# Mutating an antibody Fv against a NUDIX family hydrolase

Target, a NUDIX family hydrolase: MELWDLYNADGIKTGNVIKRGNSIEDGYYHLAVEVWILNSNSQILIQKRSKSKKTLPNMWGMTTGCIVSGEESLEGAIREAKEEIGIDITKDEMKIFRSMTHEDTLWDVYLVKKEYDISKAILQEEEVSDIKWVSTDEIRQLLKEGLFFEYPEIYELLSEIDNNKLNI

Starting Fv, with each chain numbered sequentially: VH: EVQLQQSGAELVRAGSSVKMSCKASGYNITDDNMNWVKQRPGQGLEWIGYIDPEDGSTKYNEKFKGKTTLTVDKSSSTAYMQLRSLTSEDSAVYFCARRIYDFNYNFFLYWGQGTTLTVSS VL: DIQMTQTTSSLSASLGDRVTISCRASQDIWHKLNWYQQKPDGTVSLLIYYASNLESGVPSRFSGSGSGTDYSLTISNLEQEDIATYFCQQGRRNPRTFGGGTKLEIK

Co-folded model of the target and the binder:
């Protein structure tokens, strides 16, 4: 049984807990994370959803996940990256890039500058079938083809990466 | 292969109760909520409620509170719906449906074949 | 409760046609709009979830669109097997609610 803490619009835990997948009432939110991993060549690590996934099989996207009850945002982001693609990221390597609200979800978007040898990656086979390093233009092409998940902020983030506005 | 096999057609008298079943196979019944949907002849679909097979908790459409009881037997992978105090308005086809949840996505992917209930006066 | 309205209850079209079925919600449902097909034998299956995502195994001639309160299902190049009743359903709030259905017939 996976439980989620409920937050208010300001990102403060309310003390209420909900089971994953139950309806969230107006004024309450659950928390999710999105992890953008960049290497020294300004390439972005993306992952492909397994063909066995019930939604969006074979779709490319970022490492994402929901924060479980009793967990903090950063802790959960590290856990999701380790679980899905086997990458070990330290707290010092994680920089919050953006916090935003979309519908009933609060999102924390993390930026990580880190090298990772994808030939040695340990993927969570039920969730992830492939990973690769890609340029921002390759992501734009995948979006055009309908093969990459269209996050609400995606074009703004890609532009910020192109213009080197993330960590000056 | 995921399948939801529902019990056979029922012909019952008004004022009585009926209990119909939905047997799940090809997955662990505790993975997802089991929903129930009513369809009166020639009409649309109406959500009755769901049961969470993991802990037995239920959520009902207010229209069906007091009329309906949802239960589950995890050992037989079977969900049940009991309707009581039957009237002609209860004559319908009743479906069970497995809810799939994946973040923003919440839909009924697998449906049983339906159980036809006819309530006679 | 969120009311779902399909104003067209019955629709007749020829093989090869493009048909569009509309669905309106009484309030914003955040793209949480699903489309179901019910064949004449009574079997129900999912076609589209979250307004525009095609379920695995569903022919590409089916597509969905819309946002806010206004959604549509489009069938291009209509085929005999598409004879069915089509229901929209909102997934934002309980109680889950369905449109009244649109019965598609081939003339």
């Amino acid at each position: 049984m996976e439980l989620w803490d409920l937050y208010n619009a300001d990102g403060i835990k309310t003390g209420n807990v909900i089971k994953r997948g139950n309806s969230i009432e107006d004024g309450y939110y659950h928390l999710a994370v999105e992890v953008w991993i960049l290497n020294s060549n300004s390439q972005i690590l993306i992952q492909k959803r397994s063909k066995s996934k019930k939604t969006l099989p074979n779709m490319w996207g970022m490492t994402t996940g929901c924060i479980v009850s009793g967990e903090e945002s950063l802790e959960g982001a590290i856990r999701e990256a380790k679980e899905e693609i086997g990458i070990d990221i330290t707290k010092d390597e994680m920089k919050i890039f953006r916090s935003m609200t979309h519908e009933d979800t609060l999102w924390d978007v993390y930026l990580v500058k880190k090298e990772y040898d994808i030939s040695k990656a340990i993927l969570q086979e039920e969730e992830v079938s492939d990973i690769k390093w890609v340029s921002t233009d390759e992501i734009r092409q995948l979006l055009k083809e309908g093969l990459f998940f269209e996050y609400p902020e995606i074009y703004e983030l890609l532009s910020e990466i192109d213009n080197n506005k993330l960590n000056i | 292969e995921v399948q939801l096999q529902q019990s056979g057609a029922e012909l019952v008298r008004a004022g009585s109760s009926v209990k119909m079943s939905c047997k799940a196979s090809g997955y662990n019944i505790t993975d997802d909520n089991m929903n129930w949907v009513k369809q009166r002849p020639g009409q649309g679909l109406e959500w009755i409620g769901y049961i969470d097979p993991e802990d037995g908790s239920t959520k009902y459409n207010e229209k069906f509170k007091g009329k309906t009881t949802l239960t589950v037997d995890k050992s037989s992978s079977t969900a049940y719906m009991q309707l009581r105090s039957l009237t002609s308005e209860d004559s319908a086809v009743y479906f069970c449906a497995r809810r799939i949840y994946d973040f923003n996505y919440n839909f009924f992917l697998y449906w049983g074949q339906g159980t036809t209930l006819t309530v006679s006066s | 409760d969120i009311q779902m309205t399909q104003t067209t209850s019955s629709l007749s079209a020829s093989l090869g046609d493009r048909v569009t079925i509309s669905c309106r919600a009484s309030q914003d449902i955040w793209h949480k709009l699903n489309w179901y097909q019910q064949k004449p034998d009574g079997t129900v299956s999912l076609l589209i979830y979250y307004a525009s995502n095609l379920e695995s195994g569903v022919p590409s001639r089916f597509s969905g669109s819309g946002s806010g309160t206004d959604y549509s299902l489009t069938i291009s190049n209509l085929e005999q097997e598409d004879i069915a009743t089509y229901f929209c359903q909102q997934g934002r709030r309980n109680p889950r609610t369905f449109g009244g259905g649109t019965k598609l017939e081939i003339k």

All structures and binding effects here were predicted from computer models of the interface, and none was measured.

## Heavy D52S and light N53S

In the starting design, which served as the initial template, heavy Asp52 in CDR-H2 formed a salt bridge with target Lys19. Light Asn53 in CDR-L2 only grazed target Leu56. With serine at both positions, predicted affinity was lower.

Heavy Ser52 still hydrogen-bonded to Lys19, and the light-chain contact remained marginal. Trading a charge pair for a neutral hydrogen bond was the likelier cost, although neither mutation was tested alone.

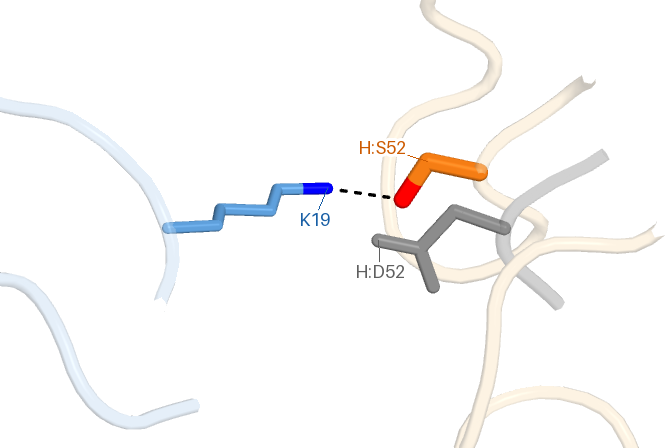
Heavy D52S beside target Lys19, with the old side chain in gray, the new one in orange and target residues in blue. Dashes in these pictures mark polar contacts in a single prediction; the text counts only contacts that most of the models share.

## Heavy Y101D and light W30N

Heavy Tyr101 in CDR-H3 lay against target Trp4, Arg20 and Gly21, while light Trp30 in CDR-L1 covered target Glu103 and Asp104. The mutant ranked far worse than the template.

It could not be placed reliably on the target, so there were no new contacts to interpret. Replacing both broad rings with short polar groups probably removed too much complementary surface.

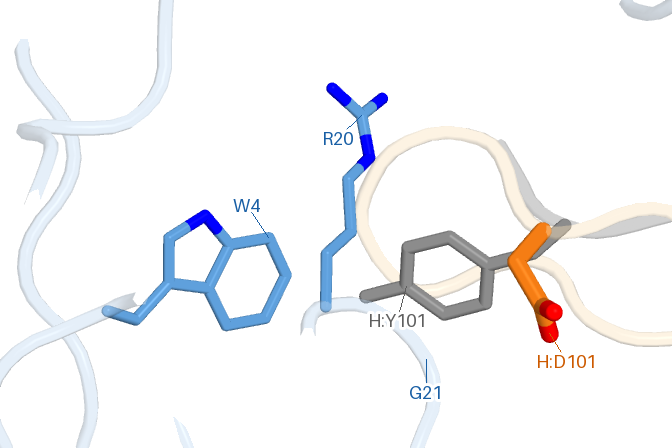
Heavy Y101D with target Trp4, Arg20 and Gly21.

## Heavy F103Y and light N53D

These mutations added a hydroxyl to heavy Phe103, which touched target Cys66, and a charge at light Asn53, on the fringe of target Leu56. The mutant was predicted to bind more weakly.

Heavy Tyr103 contacted target His30, Cys66, Thr105 and Trp107 and hydrogen-bonded to Trp107, while light Asp53 stayed peripheral. These richer contacts did not explain the decline. Shielding either new polar group from water may have cost more than it returned.

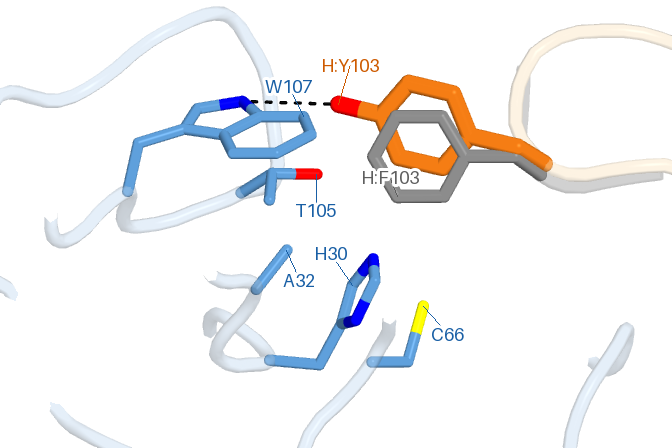
Heavy F103Y among target His30, Ala32, Cys66, Thr105 and Trp107.

## Light R92I and R96W

In CDR-L3, light Arg92 was paired with the charge of target Asp26, and light Arg96 brushed target Ser23. Making both hydrophobic gave a much lower predicted affinity.

The antibody shifted on the target. Light Ile92 met target Glu103, light Trp96 found no stable partner, and light Trp30 left target Glu103 and Asp104. New heavy-chain contacts with target Asn22 and Ser23 did not compensate. The Asp26 salt bridge may have helped position the light chain, though the bulky tryptophan could also have disturbed it.

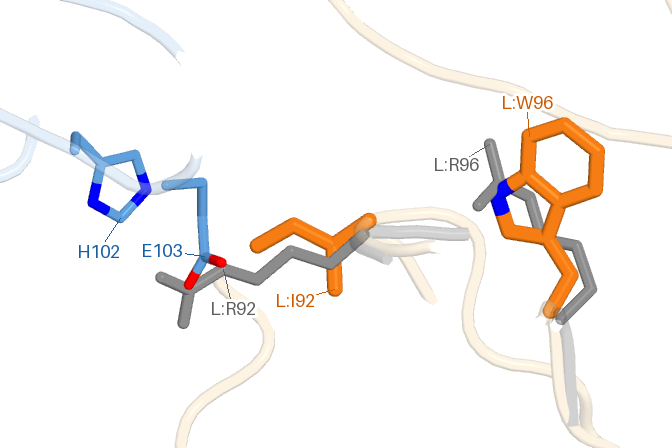
Light R92I and R96W near target His102 and Glu103, with the old binder superimposed on the new pose.

## Heavy S57D and Y101F

Heavy Ser57 in CDR-H2 had no consistent contact with the target, whereas heavy Tyr101 rested on target Trp4, Arg20 and Gly21. This mutant was predicted to bind more tightly and became the template.

Heavy Phe101 kept the same neighbors, suggesting that the hydroxyl was dispensable. Heavy Asp57 formed a salt bridge with target Lys19, and heavy Asp55 replaced heavy Glu54 as another partner of that lysine. A better arrangement of negative charge around Lys19 plausibly contributed, but its effect was not isolated.

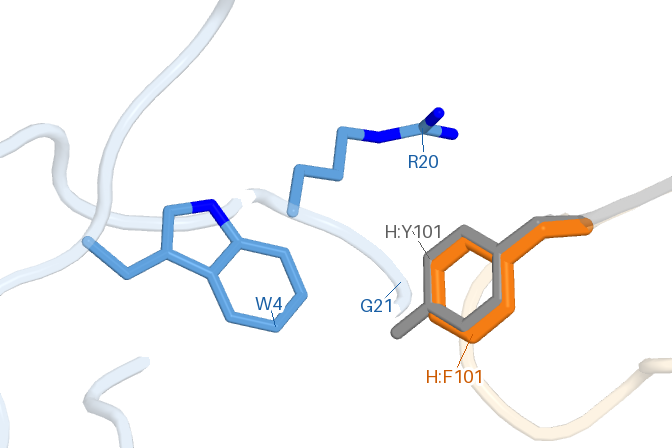
Heavy Y101F against target Trp4, Arg20 and Gly21.

## Heavy F101N and Y105R

Both mutations replaced CDR-H3 rings: heavy Phe101, over target Trp4, Arg20 and Gly21, and heavy Tyr105, against target Thr55 and Leu56. The mutant ranked below the template.

Heavy Asn101 reached only Gly21, and heavy Arg99 lost its hydrogen bond to that glycine's backbone. Heavy Arg105 preserved the tyrosine's packing and hydrogen-bonded to Thr55, but brought positive charge close to target Arg49. Lost ring surface and charge repulsion were both plausible penalties.

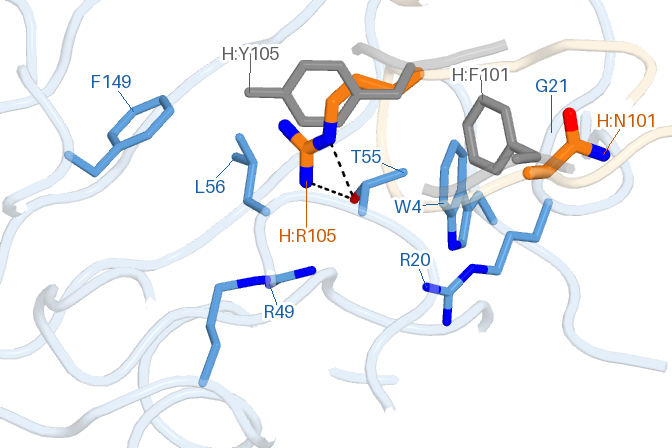
Heavy Y105R and F101N with target Trp4, Arg20, Gly21, Arg49, Thr55, Leu56 and Phe149.

## Light W30R and N94H

Light Trp30 spanned target Glu103 and Asp104, and light Asn94 in CDR-L3 made only glancing contact with target Ser23. Predicted affinity was lower for the mutant.

Light His94 gained a hydrogen bond to Ser23. Light Arg30 touched Glu103 but formed no salt bridge with either acid. This suggested that a flat ring suited the site better than a flexible cation, despite the negative charge nearby.

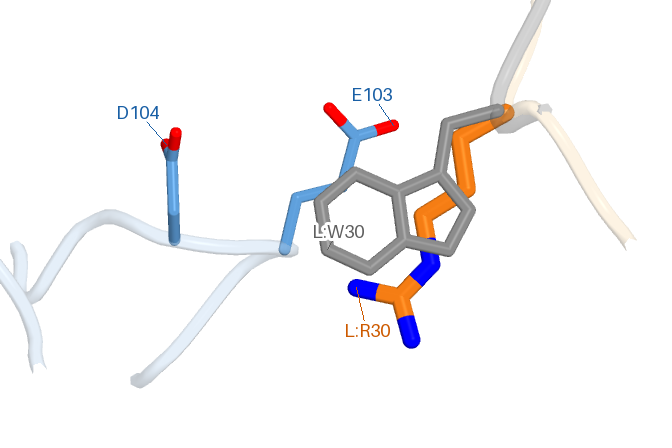
Light W30R beside target Glu103 and Asp104.

## Heavy F107Y and light R93K

Heavy Phe107 in CDR-H3 leaned on target Thr55, and light Arg93 in CDR-L3 made a salt bridge with target Asp26. The mutant ranked higher, and both mutations were carried forward.

Light Lys93 preserved the salt bridge, while heavy Tyr107 hydrogen-bonded to Thr55 and the backbone of target Lys54. Nearby, heavy Asp102 exchanged its Thr55 hydrogen bond for a salt bridge with target Lys53, and heavy Phe103 moved from target Cys66 to Leu56 and Phe149. The added hydroxyl may have helped seat CDR-H3, although the lysine could have shared in the gain.

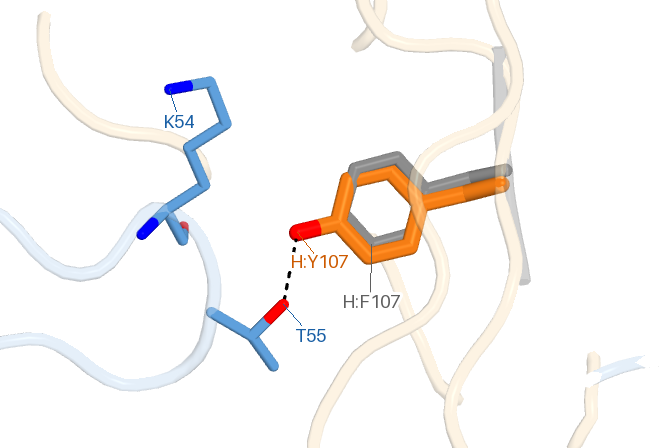
Heavy F107Y with target Lys54 and Thr55.

## Heavy D102G and light N94E

Heavy Asp102 sat against target Thr55 and formed salt bridges with target Arg49 and Lys53. Light Asn94 lay at the edge of target Ser23. The mutant was predicted to bind far more weakly.

Light Glu94 settled against Ser23, but heavy Gly102 scarcely reached Thr55. Heavy Phe101 lost target Trp4, and heavy Phe103 slid back toward target Cys66. Glycine probably both removed a charge anchor and loosened the loop.

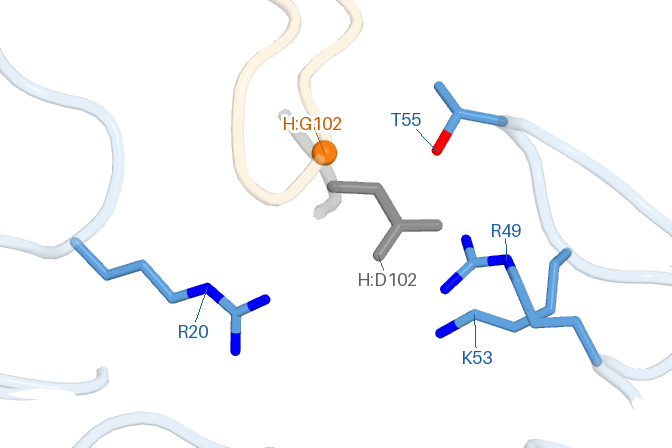
Heavy D102G with target Arg20, Arg49, Lys53 and Thr55.

## Heavy D102T and light K32L

Here a charge was removed from each chain: heavy Asp102, partner of target Arg49 and Lys53, and light Lys32 in CDR-L1, partner of target Asp104. The mutant ranked far lower.

No dependable binding pose emerged. Threonine, like glycine, could not balance the target's basic cluster, which supported a need for an acid at heavy 102. Losing the light-chain salt bridge may have added to the damage.

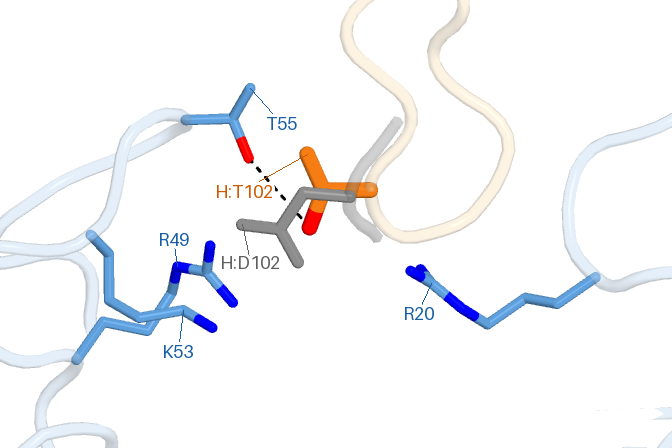
Heavy D102T with target Arg20, Arg49, Lys53 and Thr55.

## Heavy R98Y and light Y49F

Heavy Arg98, at the base of CDR-H3, held its positive charge near that of target Lys54. Light Tyr49, a framework residue, touched target Thr55 and hydrogen-bonded to the backbone of target Leu56. Predicted affinity was much lower after these mutations.

Heavy Tyr98 made no lasting target contact. Light Phe49 kept Thr55 but lacked the hydrogen bond, and heavy Phe103 also lost Leu56. Any relief of repulsion was apparently outweighed, perhaps by the missing hydroxyl or by a role of Arg98 in supporting the loop.

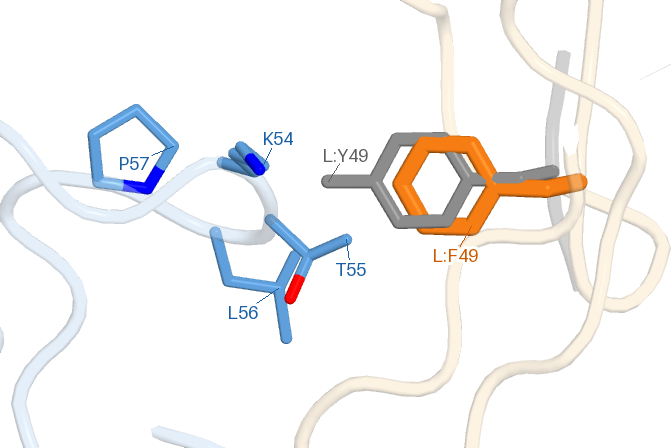
Light Y49F beside target Lys54, Thr55, Leu56 and Pro57.

## Light W30N and Y49L

Light Trp30 lay across target Glu103 and Asp104, while light Tyr49 engaged target Thr55 and the Leu56 backbone. The mutant ranked far worse than the template.

The binding pose moved. Light Asn30 hydrogen-bonded to target His102 instead, light Leu49 retained only Thr55, and heavy Asp57 lost its salt bridge to target Lys19. Neither phenylalanine nor leucine at light 49 could bond to the target backbone, a possible common cause, though each came with another mutation.

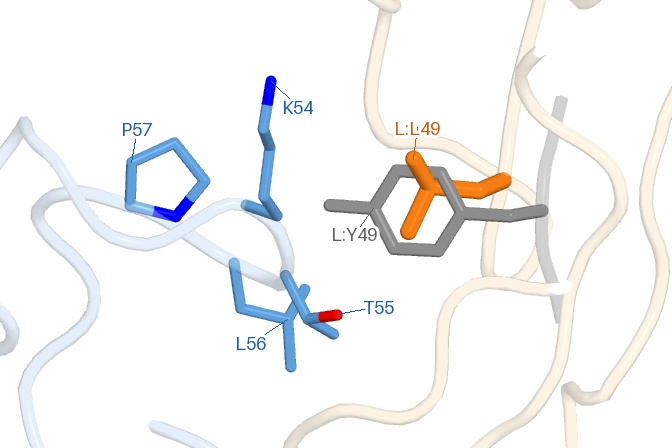
Light Y49L beside target Lys54, Thr55, Leu56 and Pro57.

## Heavy Y105I and L109A

Within CDR-H3, heavy Tyr105 contacted target Thr55 and Leu56, and heavy Leu109 lay against target Lys54. With both side chains made smaller, predicted affinity was higher, and the mutant became the template.

Heavy Ile105 kept the tyrosine's neighbors, so a ring seemed unnecessary there. Heavy Ala109 largely withdrew from Lys54, which now touched heavy Tyr107 and formed a salt bridge with light Glu55. Trimming the leucine may have opened room for this pairing, though the isoleucine might also have fitted better.

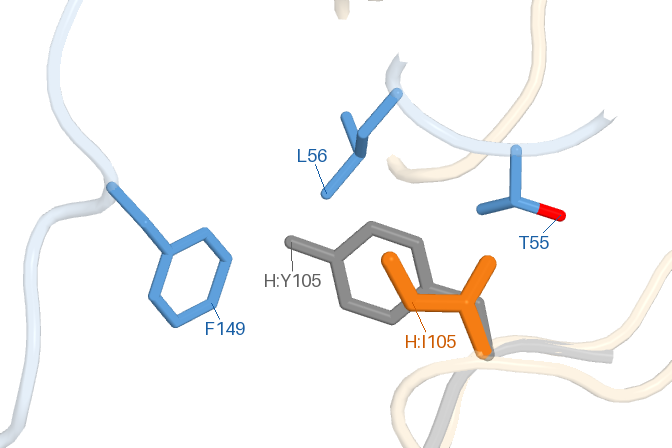
Heavy Y105I with target Thr55, Leu56 and Phe149.

## Heavy F101Y and light W30Y

Heavy Phe101 covered target Trp4, Arg20 and Gly21, and its backbone hydrogen-bonded to Arg20. Light Trp30 still rested on target Glu103 and Asp104. The mutant ranked about level with the template, which was retained.

Heavy Tyr101 kept the packing but not the backbone bond. Light Tyr30 lay against target His102 and Glu103, and light Lys32 switched its salt bridge from Asp104 to Glu103. Both sites appeared to tolerate exchanging one aromatic ring for another.

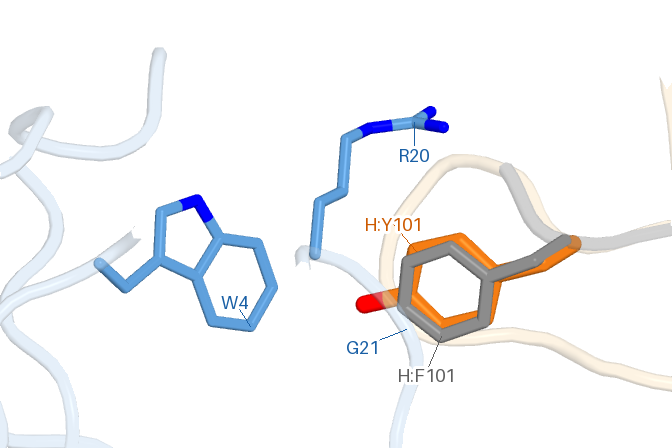
Heavy F101Y against target Trp4, Arg20 and Gly21.

## Heavy I105D and light W30L

Heavy Ile105 presented a nonpolar surface to target Thr55 and Leu56, and light Trp30 presented its ring to target Glu103 and Asp104. This mutant was predicted to bind much more weakly.

Heavy Asp105 had no steady partner, light Leu30 reached only Glu103, and heavy Tyr107 lost its hydrogen bond to Thr55. Both charged residues tried at heavy 105 had appeared in lower-ranked mutants, consistent with a preference for hydrophobic packing. Leucine probably also lacked the breadth of a ring at light 30.

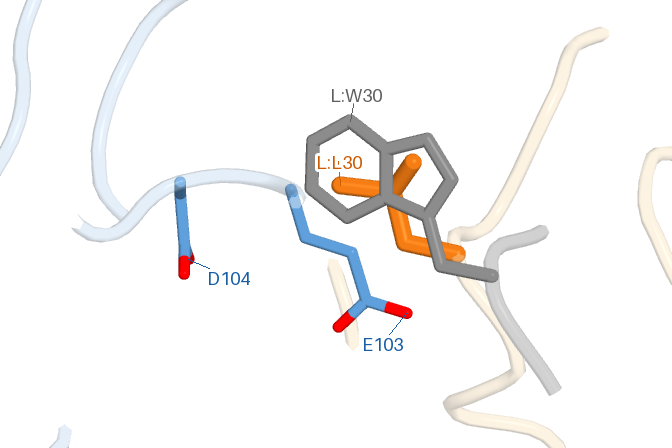
Light W30L beside target Glu103 and Asp104.

## Heavy F101Y and F103M

Heavy Phe101 faced target Trp4, Arg20 and Gly21, while heavy Phe103 nestled against target Leu56 and Phe149. Predicted affinity was essentially unchanged, and neither mutation was kept.

Heavy Tyr101 reproduced the phenylalanine's contacts, including the backbone bond to Arg20. Heavy Met103 held both hydrophobic neighbors and also touched target Arg49. A flexible nonpolar chain could apparently substitute for this ring.

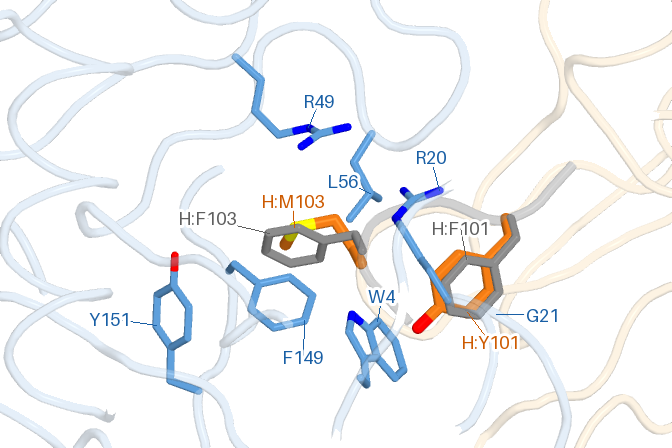
Heavy F101Y and F103M with target Trp4, Arg20, Gly21, Arg49, Leu56, Phe149 and Tyr151.

## The final design and the target's preferences

The best design carried heavy S57D, Y101F, Y105I, F107Y and L109A, together with light R93K. It ranked far above the starting design, and its interface was predicted with confidence.

Final Fv: VH: EVQLQQSGAELVRAGSSVKMSCKASGYNITDDNMNWVKQRPGQGLEWIGYIDPEDGDTKYNEKFKGKTTLTVDKSSSTAYMQLRSLTSEDSAVYFCARRIFDFNINYFAYWGQGTTLTVSS VL: DIQMTQTTSSLSASLGDRVTISCRASQDIWHKLNWYQQKPDGTVSLLIYYASNLESGVPSRFSGSGSGTDYSLTISNLEQEDIATYFCQQGRKNPRTFGGGTKLEIK

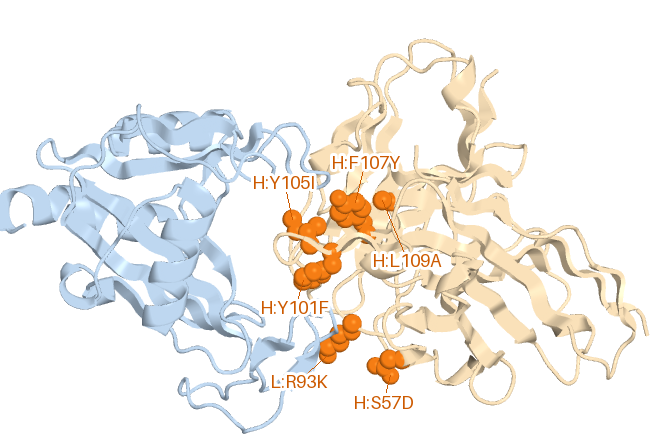
The final complex, with the target in pale blue, the binder in pale orange and side chains that differ from the start as orange spheres.

Because mutations came in pairs, preferences at single positions remained inferences. The predictions favored matching the target's charges: aspartate at heavy 102 for target Arg20, Arg49 and Lys53, and aspartates at heavy 52, 55 and 57 around target Lys19. They also favored keeping basic residues at light 92 and 93 for target Asp26, and at light 32 for target Asp104.

For packing, they favored phenylalanine or tyrosine at heavy 101 over target Trp4, Arg20 and Gly21, and tryptophan or tyrosine at light 30 beside target Glu103. Around target Leu56, phenylalanine or methionine suited heavy 103, and isoleucine suited heavy 105. Tyrosines at heavy 107 and light 49 supplied hydrogen bonds to the target loop from Lys54 to Leu56, while a small residue at heavy 109 appeared to let Lys54 reach light Glu55.

The predictions argued against neutralizing heavy 102, removing the rings at heavy 101 or light 30, placing a charge at heavy 105, or losing the hydroxyl at light 49. New contacts elsewhere did not make up for losing these anchors.